Side-chain substitutions in a nanobody designed against 3-dehydroquinate synthase

The target is 3-dehydroquinate synthase, or possibly one domain of it, with the sequence: MNREVTLPLIVDDRGTLQVSAADVSKLLRTVGGRWVRLVESGEGGLDEDTVAALTIELAKLADRIDVACIAHSSGTTP

The starting nanobody has the sequence: DVQLQESGGGLVQAGGSLRLSCAASGSILSFNLVGWWRQAPGKEREFVARILLRRSIKLADSVKGRFTISIDSAENTLALQMNRLKPEDTAVYYCFAFNSRLYWGQGTQVTVSS

In silico complex, binder last:
Amino acid sequence: MNREVTLPLIVDDRGTLQVSAADVSKLLRTVGGRWVRLVESGEGGLDEDTVAALTIELAKLADRIDVACIAHSSGTTP
Amino acid sequence: DVQLQESGGGLVQAGGSLRLSCAASGSILSFNLVGWWRQAPGKEREFVARILLRRSIKLADSVKGRFTISIDSAENTLALQMNRLKPEDTAVYYCFAFNSRLYWGQGTQVTVSS
Repeated sequence: MNREVTLPLIVDDRGTLQVSAADVSKLLRTVGGRWVRLVESGEGGLDEDTVAALTIELAKLADRIDVACIAHSSGTTP
Repeated sequence: DVQLQESGGGLVQAGGSLRLSCAASGSILSFNLVGWWRQAPGKEREFVARILLRRSIKLADSVKGRFTISIDSAENTLALQMNRLKPEDTAVYYCFAFNSRLYWGQGTQVTVSS
């Protein structure tokens, strides 16, 4: 699989570069899945132990971002 | 949405054996990375074992030679065979599975008495 990974950026009213938290969590999951697919294809140079460990850590981080987004959007907690 | 459910935990004397199973609501073979982590009381979760791409196995050093991880495609389960159990293996054992998202089971308690 040979797809580009993109992360849209938004400039806010003060000229500060912003990114959607949901887009970041999606990117992290996509990168992890893509590295696993590269290992599957036999593309050289990728260490399986490193790919497996990083995939898990990226997914855990993406989950934490999604949880934070849900809590913020629901307004259930100050 | 995928659900994972562990079974096979319990109380066992040191030197004994247990076999944990993890059932998936979807096909276990659909996941690129599956495995087990554990968490002892008052400690951080620790890696136990995983299978990558249904072929590449890694076990934590503390369990090598005693634990075996496998996929039972006929029963659609991930298994962890635990032999020569030690009190230090006492923990809640969690299965996990990854394809594009990471899923965790609810955990099963394993208690090894001396």

The site is a helical surface of the target. It combines small and nonpolar residues, including Gly33, Val36, Ala52, Ile56 and Ala59, with acidic Glu40, Glu48 and Asp49 and basic Arg29. In the starting design, the nanobody's CDR1 and CDR3 loops cover much of the nonpolar surface, while CDR2 pairs basic side chains with the three acids. Numbering is sequential along each chain rather than by an antibody scheme, and all substitutions are in the nanobody. Every structure and outcome here is a computed prediction, not a laboratory measurement.

The first mutant, L52Y, replaces a CDR2 leucine that rests against the target's Glu48. It is predicted to impair binding relative to the starting design. The model cannot place this mutant with confidence, so its contacts are unknown. Tyrosine adds both a ring and a hydroxyl, and either might be hard to accommodate.

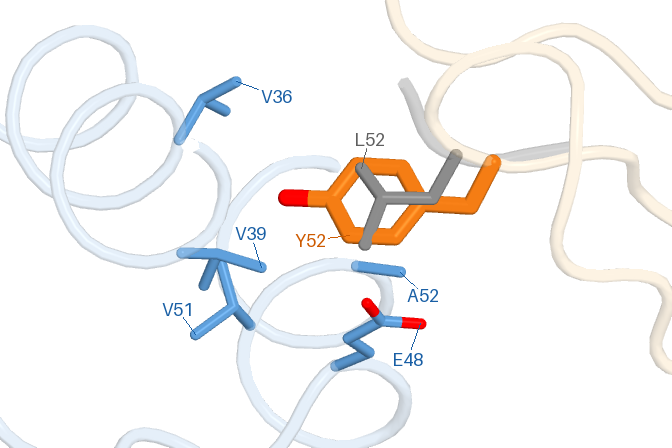
L52Y is shown with target Val36, Val39, Glu48, Val51 and Ala52, with the old side chain in gray, the new one in orange and target residues in blue. Here and below, any dashes link polar atoms that lie close in one sampled model; the description keeps to bonds found in a majority of the models.

L102F changes a CDR3 leucine that lies on the target's Ala59. Computed binding goes down, and no reliable bound arrangement emerges. Both side chains are hydrophobic, which suggests that size or shape matters here: a rigid ring may fit the helix less well than a branched chain.

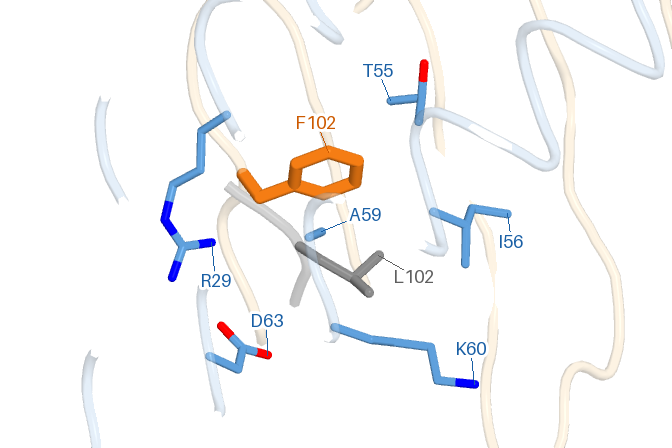
L102F is shown with target residues including Ile56, Ala59 and Lys60.

N32V+R55K+L102G alters all three loops. Asn32 touches the target's Val36, Arg55 forms a salt bridge with its Glu48, and Leu102 meets its Ala59. The calculation strongly disfavors this mutant and leaves its placement uncertain. Lysine keeps the charge of arginine with less reach, and glycine removes a side chain altogether, but the separate effects cannot be distinguished.

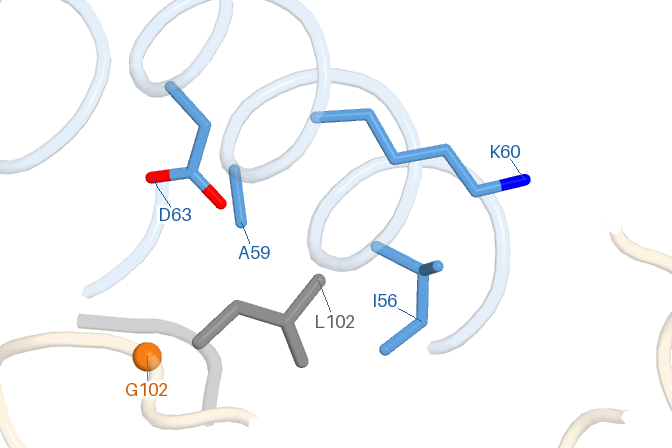
L102G is shown with target Ile56, Ala59, Lys60 and Asp63.

In R50Q+R55G+F98A, the replaced Arg50 pairs with target Asp49 and leans on Ala52, Arg55 pairs with target Glu48, and Phe98 covers target Gly33, Thr55 and Ala59. The mutant ranks far worse, with no dependable model of the complex. Removing two positive charges and an aromatic ring probably sacrifices electrostatic attraction and nonpolar burial together.

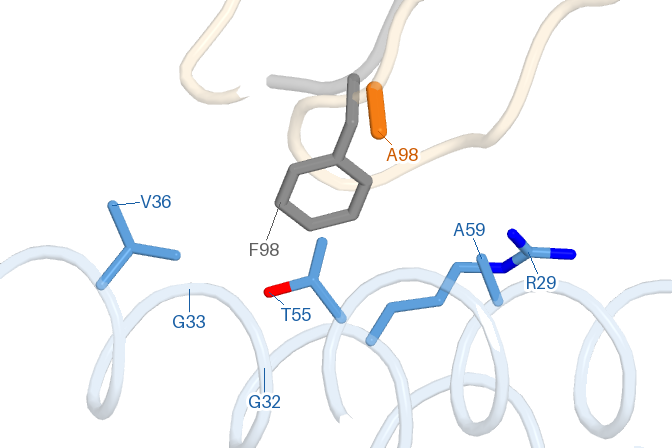
F98A is shown with target residues including Gly33, Thr55 and Ala59.

R101K concerns a CDR3 arginine that forms a salt bridge with the target's Asp66 but also presses against its like-charged Arg29. Computed binding is essentially unchanged, and the starting design is retained. Lys101 still touches Arg29 but loses both the bridge and the close approach of like charges, while framework Trp104 gains contact with target Lys60. These changes may offset one another, or may each count for little.

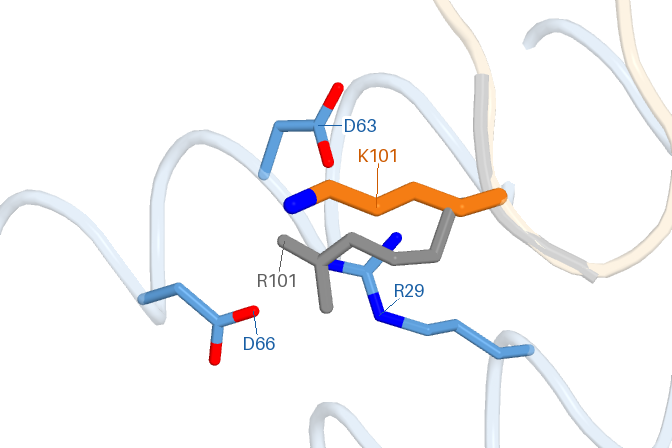
R101K is shown with target Arg29, Asp63 and Asp66.

N32D puts a negative charge on the CDR1 residue that touches the target's Val36. It is predicted to improve binding and becomes the best design so far. Asp32 keeps that contact and adds a salt bridge to target Arg37, although the nanobody's Arg54 loses its bridge to target Glu40. Aspartate has almost the shape of asparagine, so it plausibly supplies a complementary charge without upsetting the local fit.

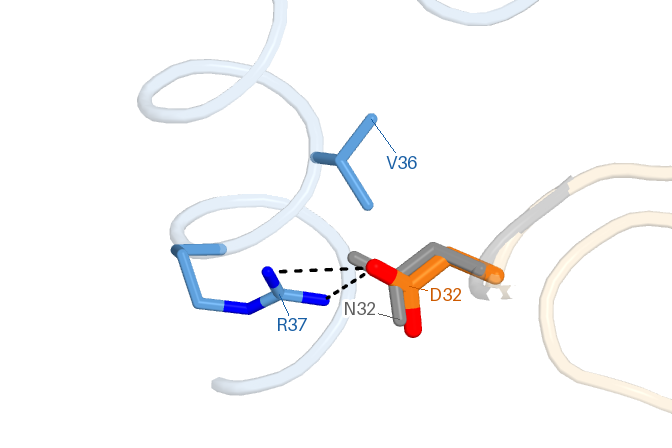
N32D is shown with target Val36 and Arg37.

With Asp32 carried forward, R101A+L102V shortens two neighbors in CDR3. In this background Arg101 lies against target Arg29, and Leu102 against target Ala59 and Lys60. The mutant underperforms the best design so far in silico, and its position on the target is unresolved. Valine may be too short to reach the helix as leucine does, though the alanine could also contribute.

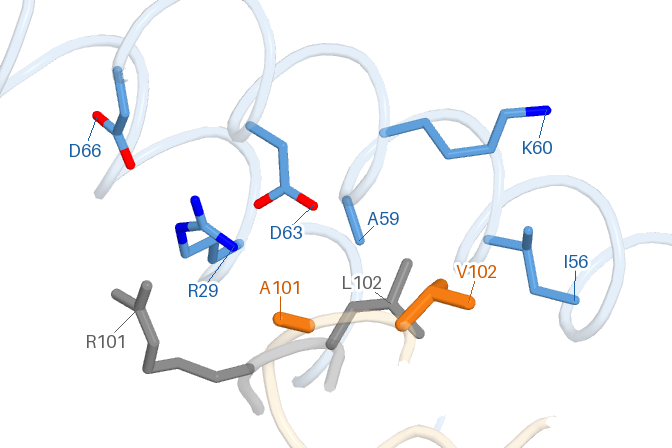
R101A+L102V is shown with target residues including Arg29, Ala59 and Lys60.

R101Y exchanges the arginine beside target Arg29 for an uncharged aromatic residue. The mutant ranks about level with the best design so far and is not adopted. Tyr101 keeps the contact without the like charge, and the bridge from nanobody Arg54 to target Glu40 returns. Apparently, relieving this repulsion is worth little by itself.

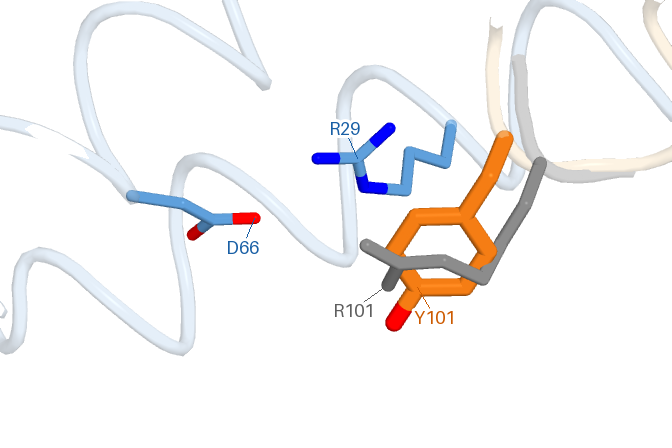
R101Y is shown with target Arg29 and Asp66.

D32E+R101N+L102G lengthens the aspartate that contacts target Val36 and Arg37, and shrinks the residues facing target Arg29, Ala59 and Lys60. Computed binding falls sharply, and the model settles on no trustworthy pose. Glutamate may misplace the charge, and glycine may cost packing and loosen CDR3, but neither explanation is tested alone.

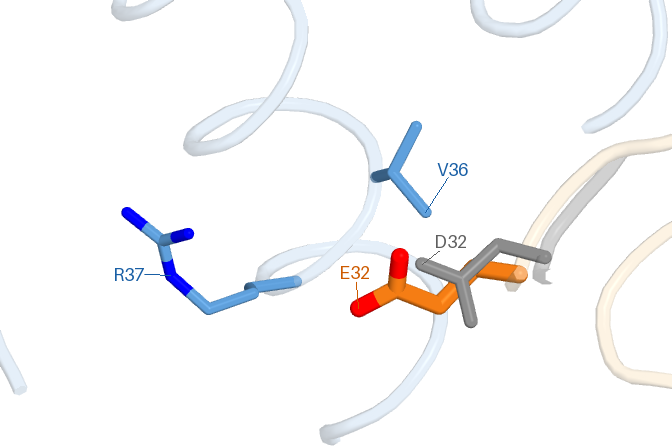
D32E is shown with target Val36 and Arg37.

L33F+L53P+F98L reshapes three nonpolar contacts: Leu33 with target Ala52 and Ile56, Leu53 with target Val36, Val39 and Glu40, and Phe98 with target Thr55. The combination is heavily disfavored by the calculation and cannot be placed reliably. Proline may distort the CDR2 backbone, while the other substitutions add bulk in one place and remove it in another. Any of these could be responsible.

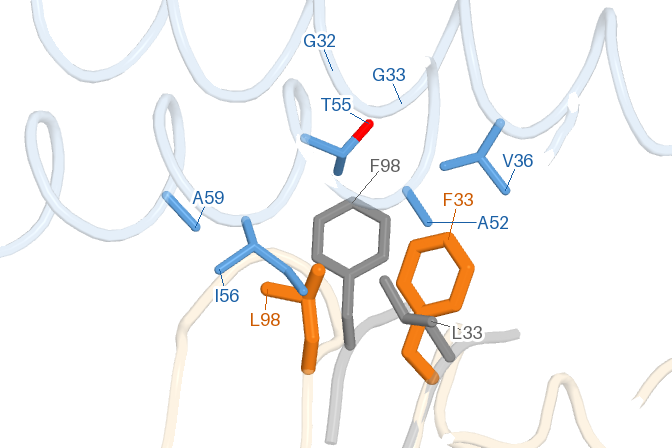
L33F+F98L is shown with target residues including Ala52, Thr55 and Ile56.

R54Y+S100G changes two residues at the margin of the interface, where Arg54 only grazes target Glu40 and Ser100 only grazes target Arg29. The pair is predicted to impair binding. Tyr54 finds no consistent partner on the target, and Gly100 remains marginal. These sparse contacts explain little, although lost attraction to the acidic surface or a more flexible CDR3 could be involved.

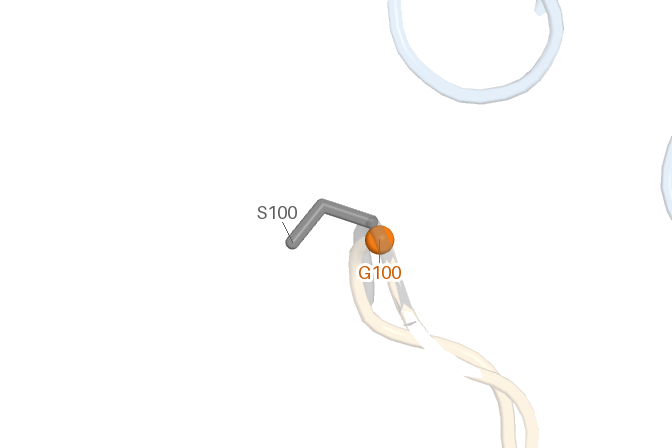
S100G is shown, with no target residue near enough to be drawn.

R50V+L102N replaces the arginine that meets target Asp49 and Ala52, along with the leucine on target Ala59 and Lys60. This mutant ranks much worse, and its binding mode is uncertain. The substitutions plausibly create two mismatches, since valine cannot pair with an acid and asparagine brings a polar amide to a site that leucine covers with hydrocarbon.

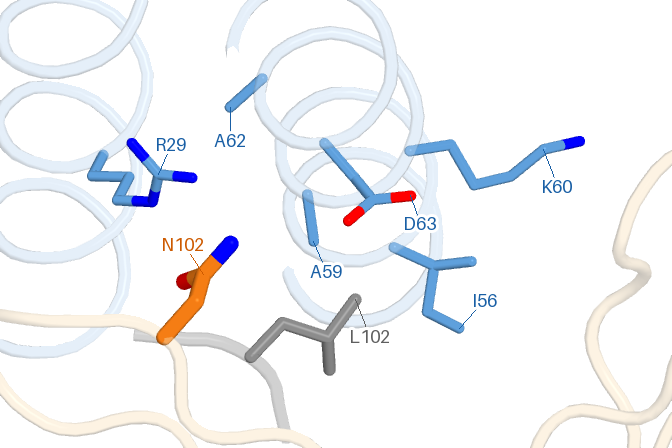
L102N is shown with target residues including Ile56, Ala59 and Lys60.

D32V+L102G removes the charge that pairs with target Arg37 and the side chain resting on target Ala59 and Lys60. It underperforms by a wide margin in silico, without a credible pose. The result resembles that of the earlier mutant containing Val32 and Gly102, showing that this pair is poorly tolerated even with Arg55 intact.

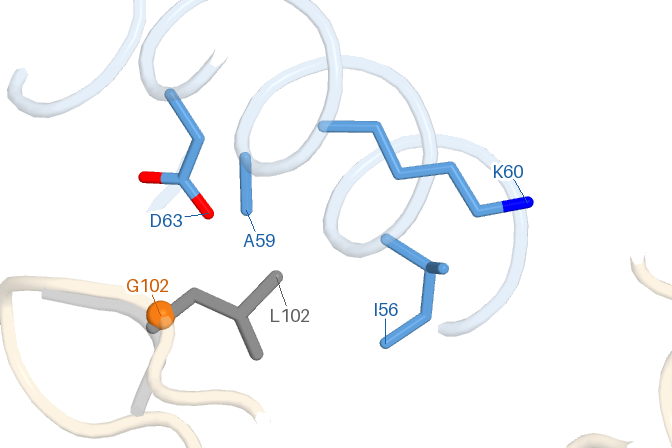
L102G is shown with target Ile56, Ala59, Lys60 and Asp63.

S100A takes the hydroxyl from the CDR3 serine at the fringe of target Arg29. The calculation shows no real preference, so the N32D design stays. Ala100 is just as peripheral, which suggests that the hydroxyl contributes little.

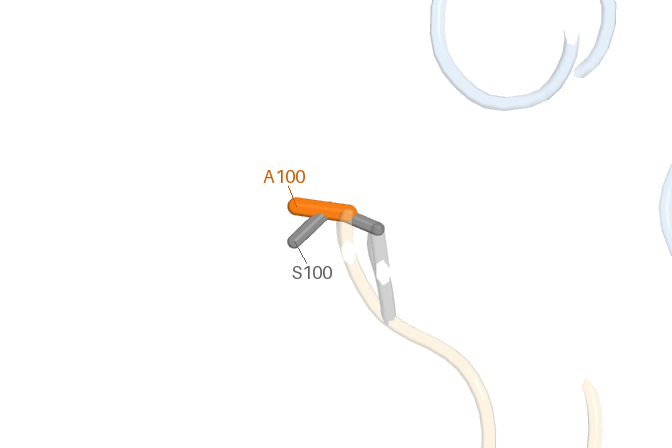
S100A is shown without target residues, as none lies close enough.

L52F+R101Y introduces rings in place of the leucine on target Glu48 and the arginine beside target Arg29. Computed binding goes up, making this the best design so far. Tyr101 still meets Arg29, while Phe52 spreads across target Val36, Val39, Glu48, Val51 and Ala52. Elsewhere, nanobody Leu33 reaches target Thr55 and Arg54 regains its bridge to target Glu40. The modelled losses are the contacts of Arg50, Ser56 and Lys58 with target Ala52, Glu48 and Asp49, respectively.

Because R101Y alone makes little difference, L52F is the likely source of the gain, apparently by filling a largely nonpolar patch. The earlier result with tyrosine may therefore reflect the cost of burying a hydroxyl, although that mutant has a different background.

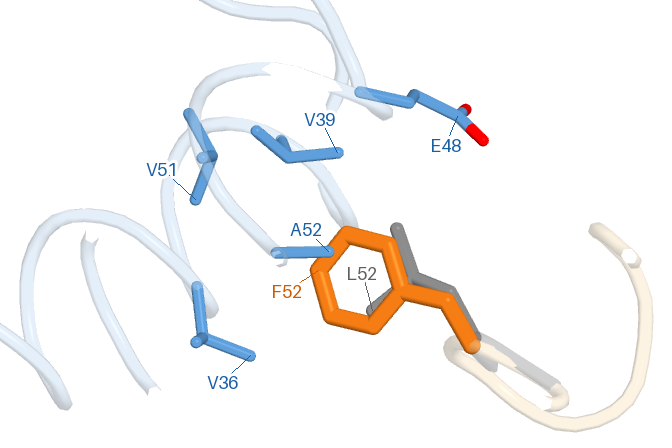
L52F is shown with target Val36, Val39, Glu48, Val51 and Ala52.

On the design now carrying Asp32, Phe52 and Tyr101, R50L+R54Y+L102G replaces the arginines bridging to target Asp49 and Glu40 and the leucine on target Ala59 and Lys60. It is predicted to impair binding severely, and no well-defined complex results. The added packing of Phe52 seems unable to compensate for these combined losses.

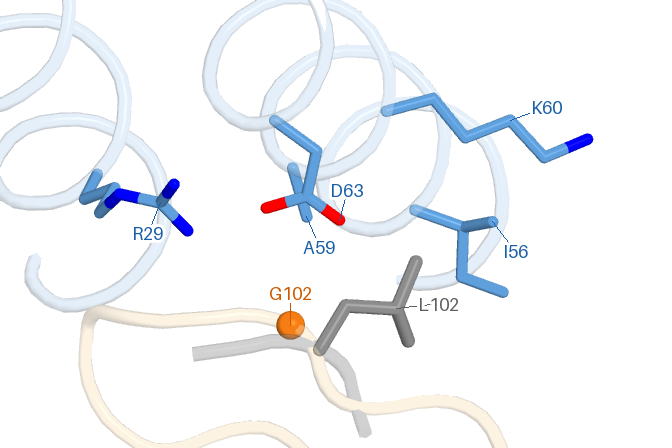
L102G is shown with target residues including Ile56, Ala59 and Lys60.

Y101N substitutes a small amide for the ring lying against target Arg29. Computed binding holds steady, and the best design so far keeps its tyrosine. Asn101 scarcely reaches Arg29, so close packing here appears dispensable.

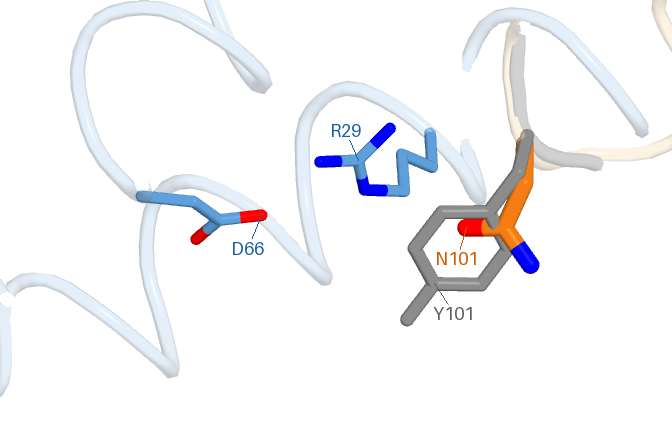
Y101N is shown with target Arg29 and Asp66.

L33I+F98W+Y101N changes the leucine on target Ala52, Thr55 and Ile56, the phenylalanine on target Thr55 and Ala59, and the tyrosine on target Arg29. The mutant outperforms the best design so far in silico and replaces it. Ile33 keeps the same partners, Asn101 is again marginal, and nanobody Arg50 recovers its contact with target Ala52. Trp98 gives up Ala59 but covers target Gly32, Gly33, Val36, Thr55 and Ile56. Glycines leave a helix surface open to a broad ring, which makes tryptophan an appealing explanation. Y101N is neutral alone, but the contributions of L33I and F98W are not separated.

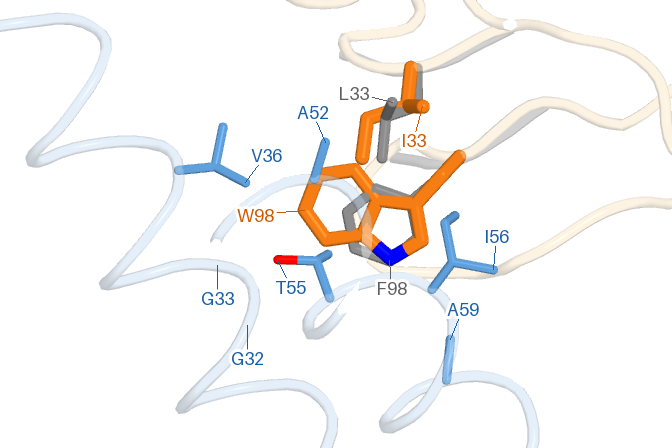
L33I+F98W is shown with target residues including Gly32, Gly33, Val36, Thr55 and Ile56.

This last mutant is the best overall. It carries N32D+L33I+L52F+F98W+R101N relative to the starting design and ranks far better, although its predicted interface is only moderately confident. Its sequence is: DVQLQESGGGLVQAGGSLRLSCAASGSILSFDIVGWWRQAPGKEREFVARIFLRRSIKLADSVKGRFTISIDSAENTLALQMNRLKPEDTAVYYCFAWNSNLYWGQGTQVTVSS

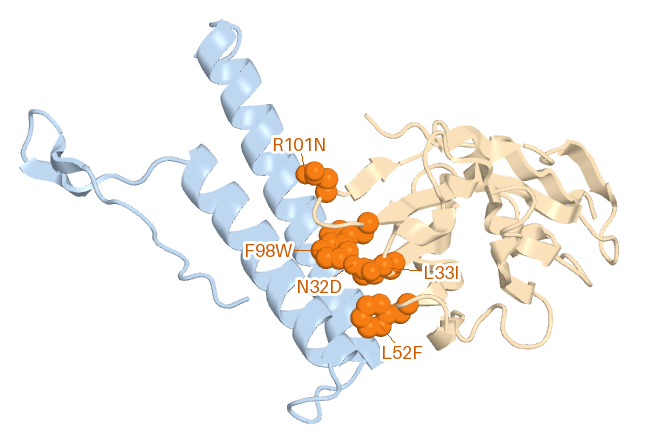
The final complex is shown with the target in pale blue, the nanobody in pale orange and the side chains that differ from the start as orange spheres.

For this target, the predictions favor close nonpolar packing supported by complementary charges. Nanobody position 52 suits phenylalanine over the patch around target Val36, Val39, Val51 and Ala52. Tryptophan at 98, over target Gly32 and Gly33, is favored together with isoleucine at 33, against target Ala52, Thr55 and Ile56. Leucine at 102 is the preferred cover for target Ala59 and Lys60, since every mutant replacing it ranks worse, though only phenylalanine is tried alone. Nanobody Leu53, Phe96 and Trp104 extend the modelled packing.

In CDR2, the final model pairs Arg50 and Lys58 with target Asp49, Arg54 with Glu40, and both Arg55 and Ser56 with Glu48. Keeping the arginines is favored, on evidence from combined substitutions only. Aspartate is preferred to asparagine at nanobody position 32, but the reason is less secure, because the final model lacks its bridge to target Arg37 and places it near like-charged Glu40. Position 100 tolerates serine or alanine, and position 101 tolerates basic, aromatic and amide side chains. The predictions argue against tyrosine at 52, phenylalanine at 102, and combinations that strip positive charge from CDR2, put proline at 53 or reduce position 102 to a small or polar residue.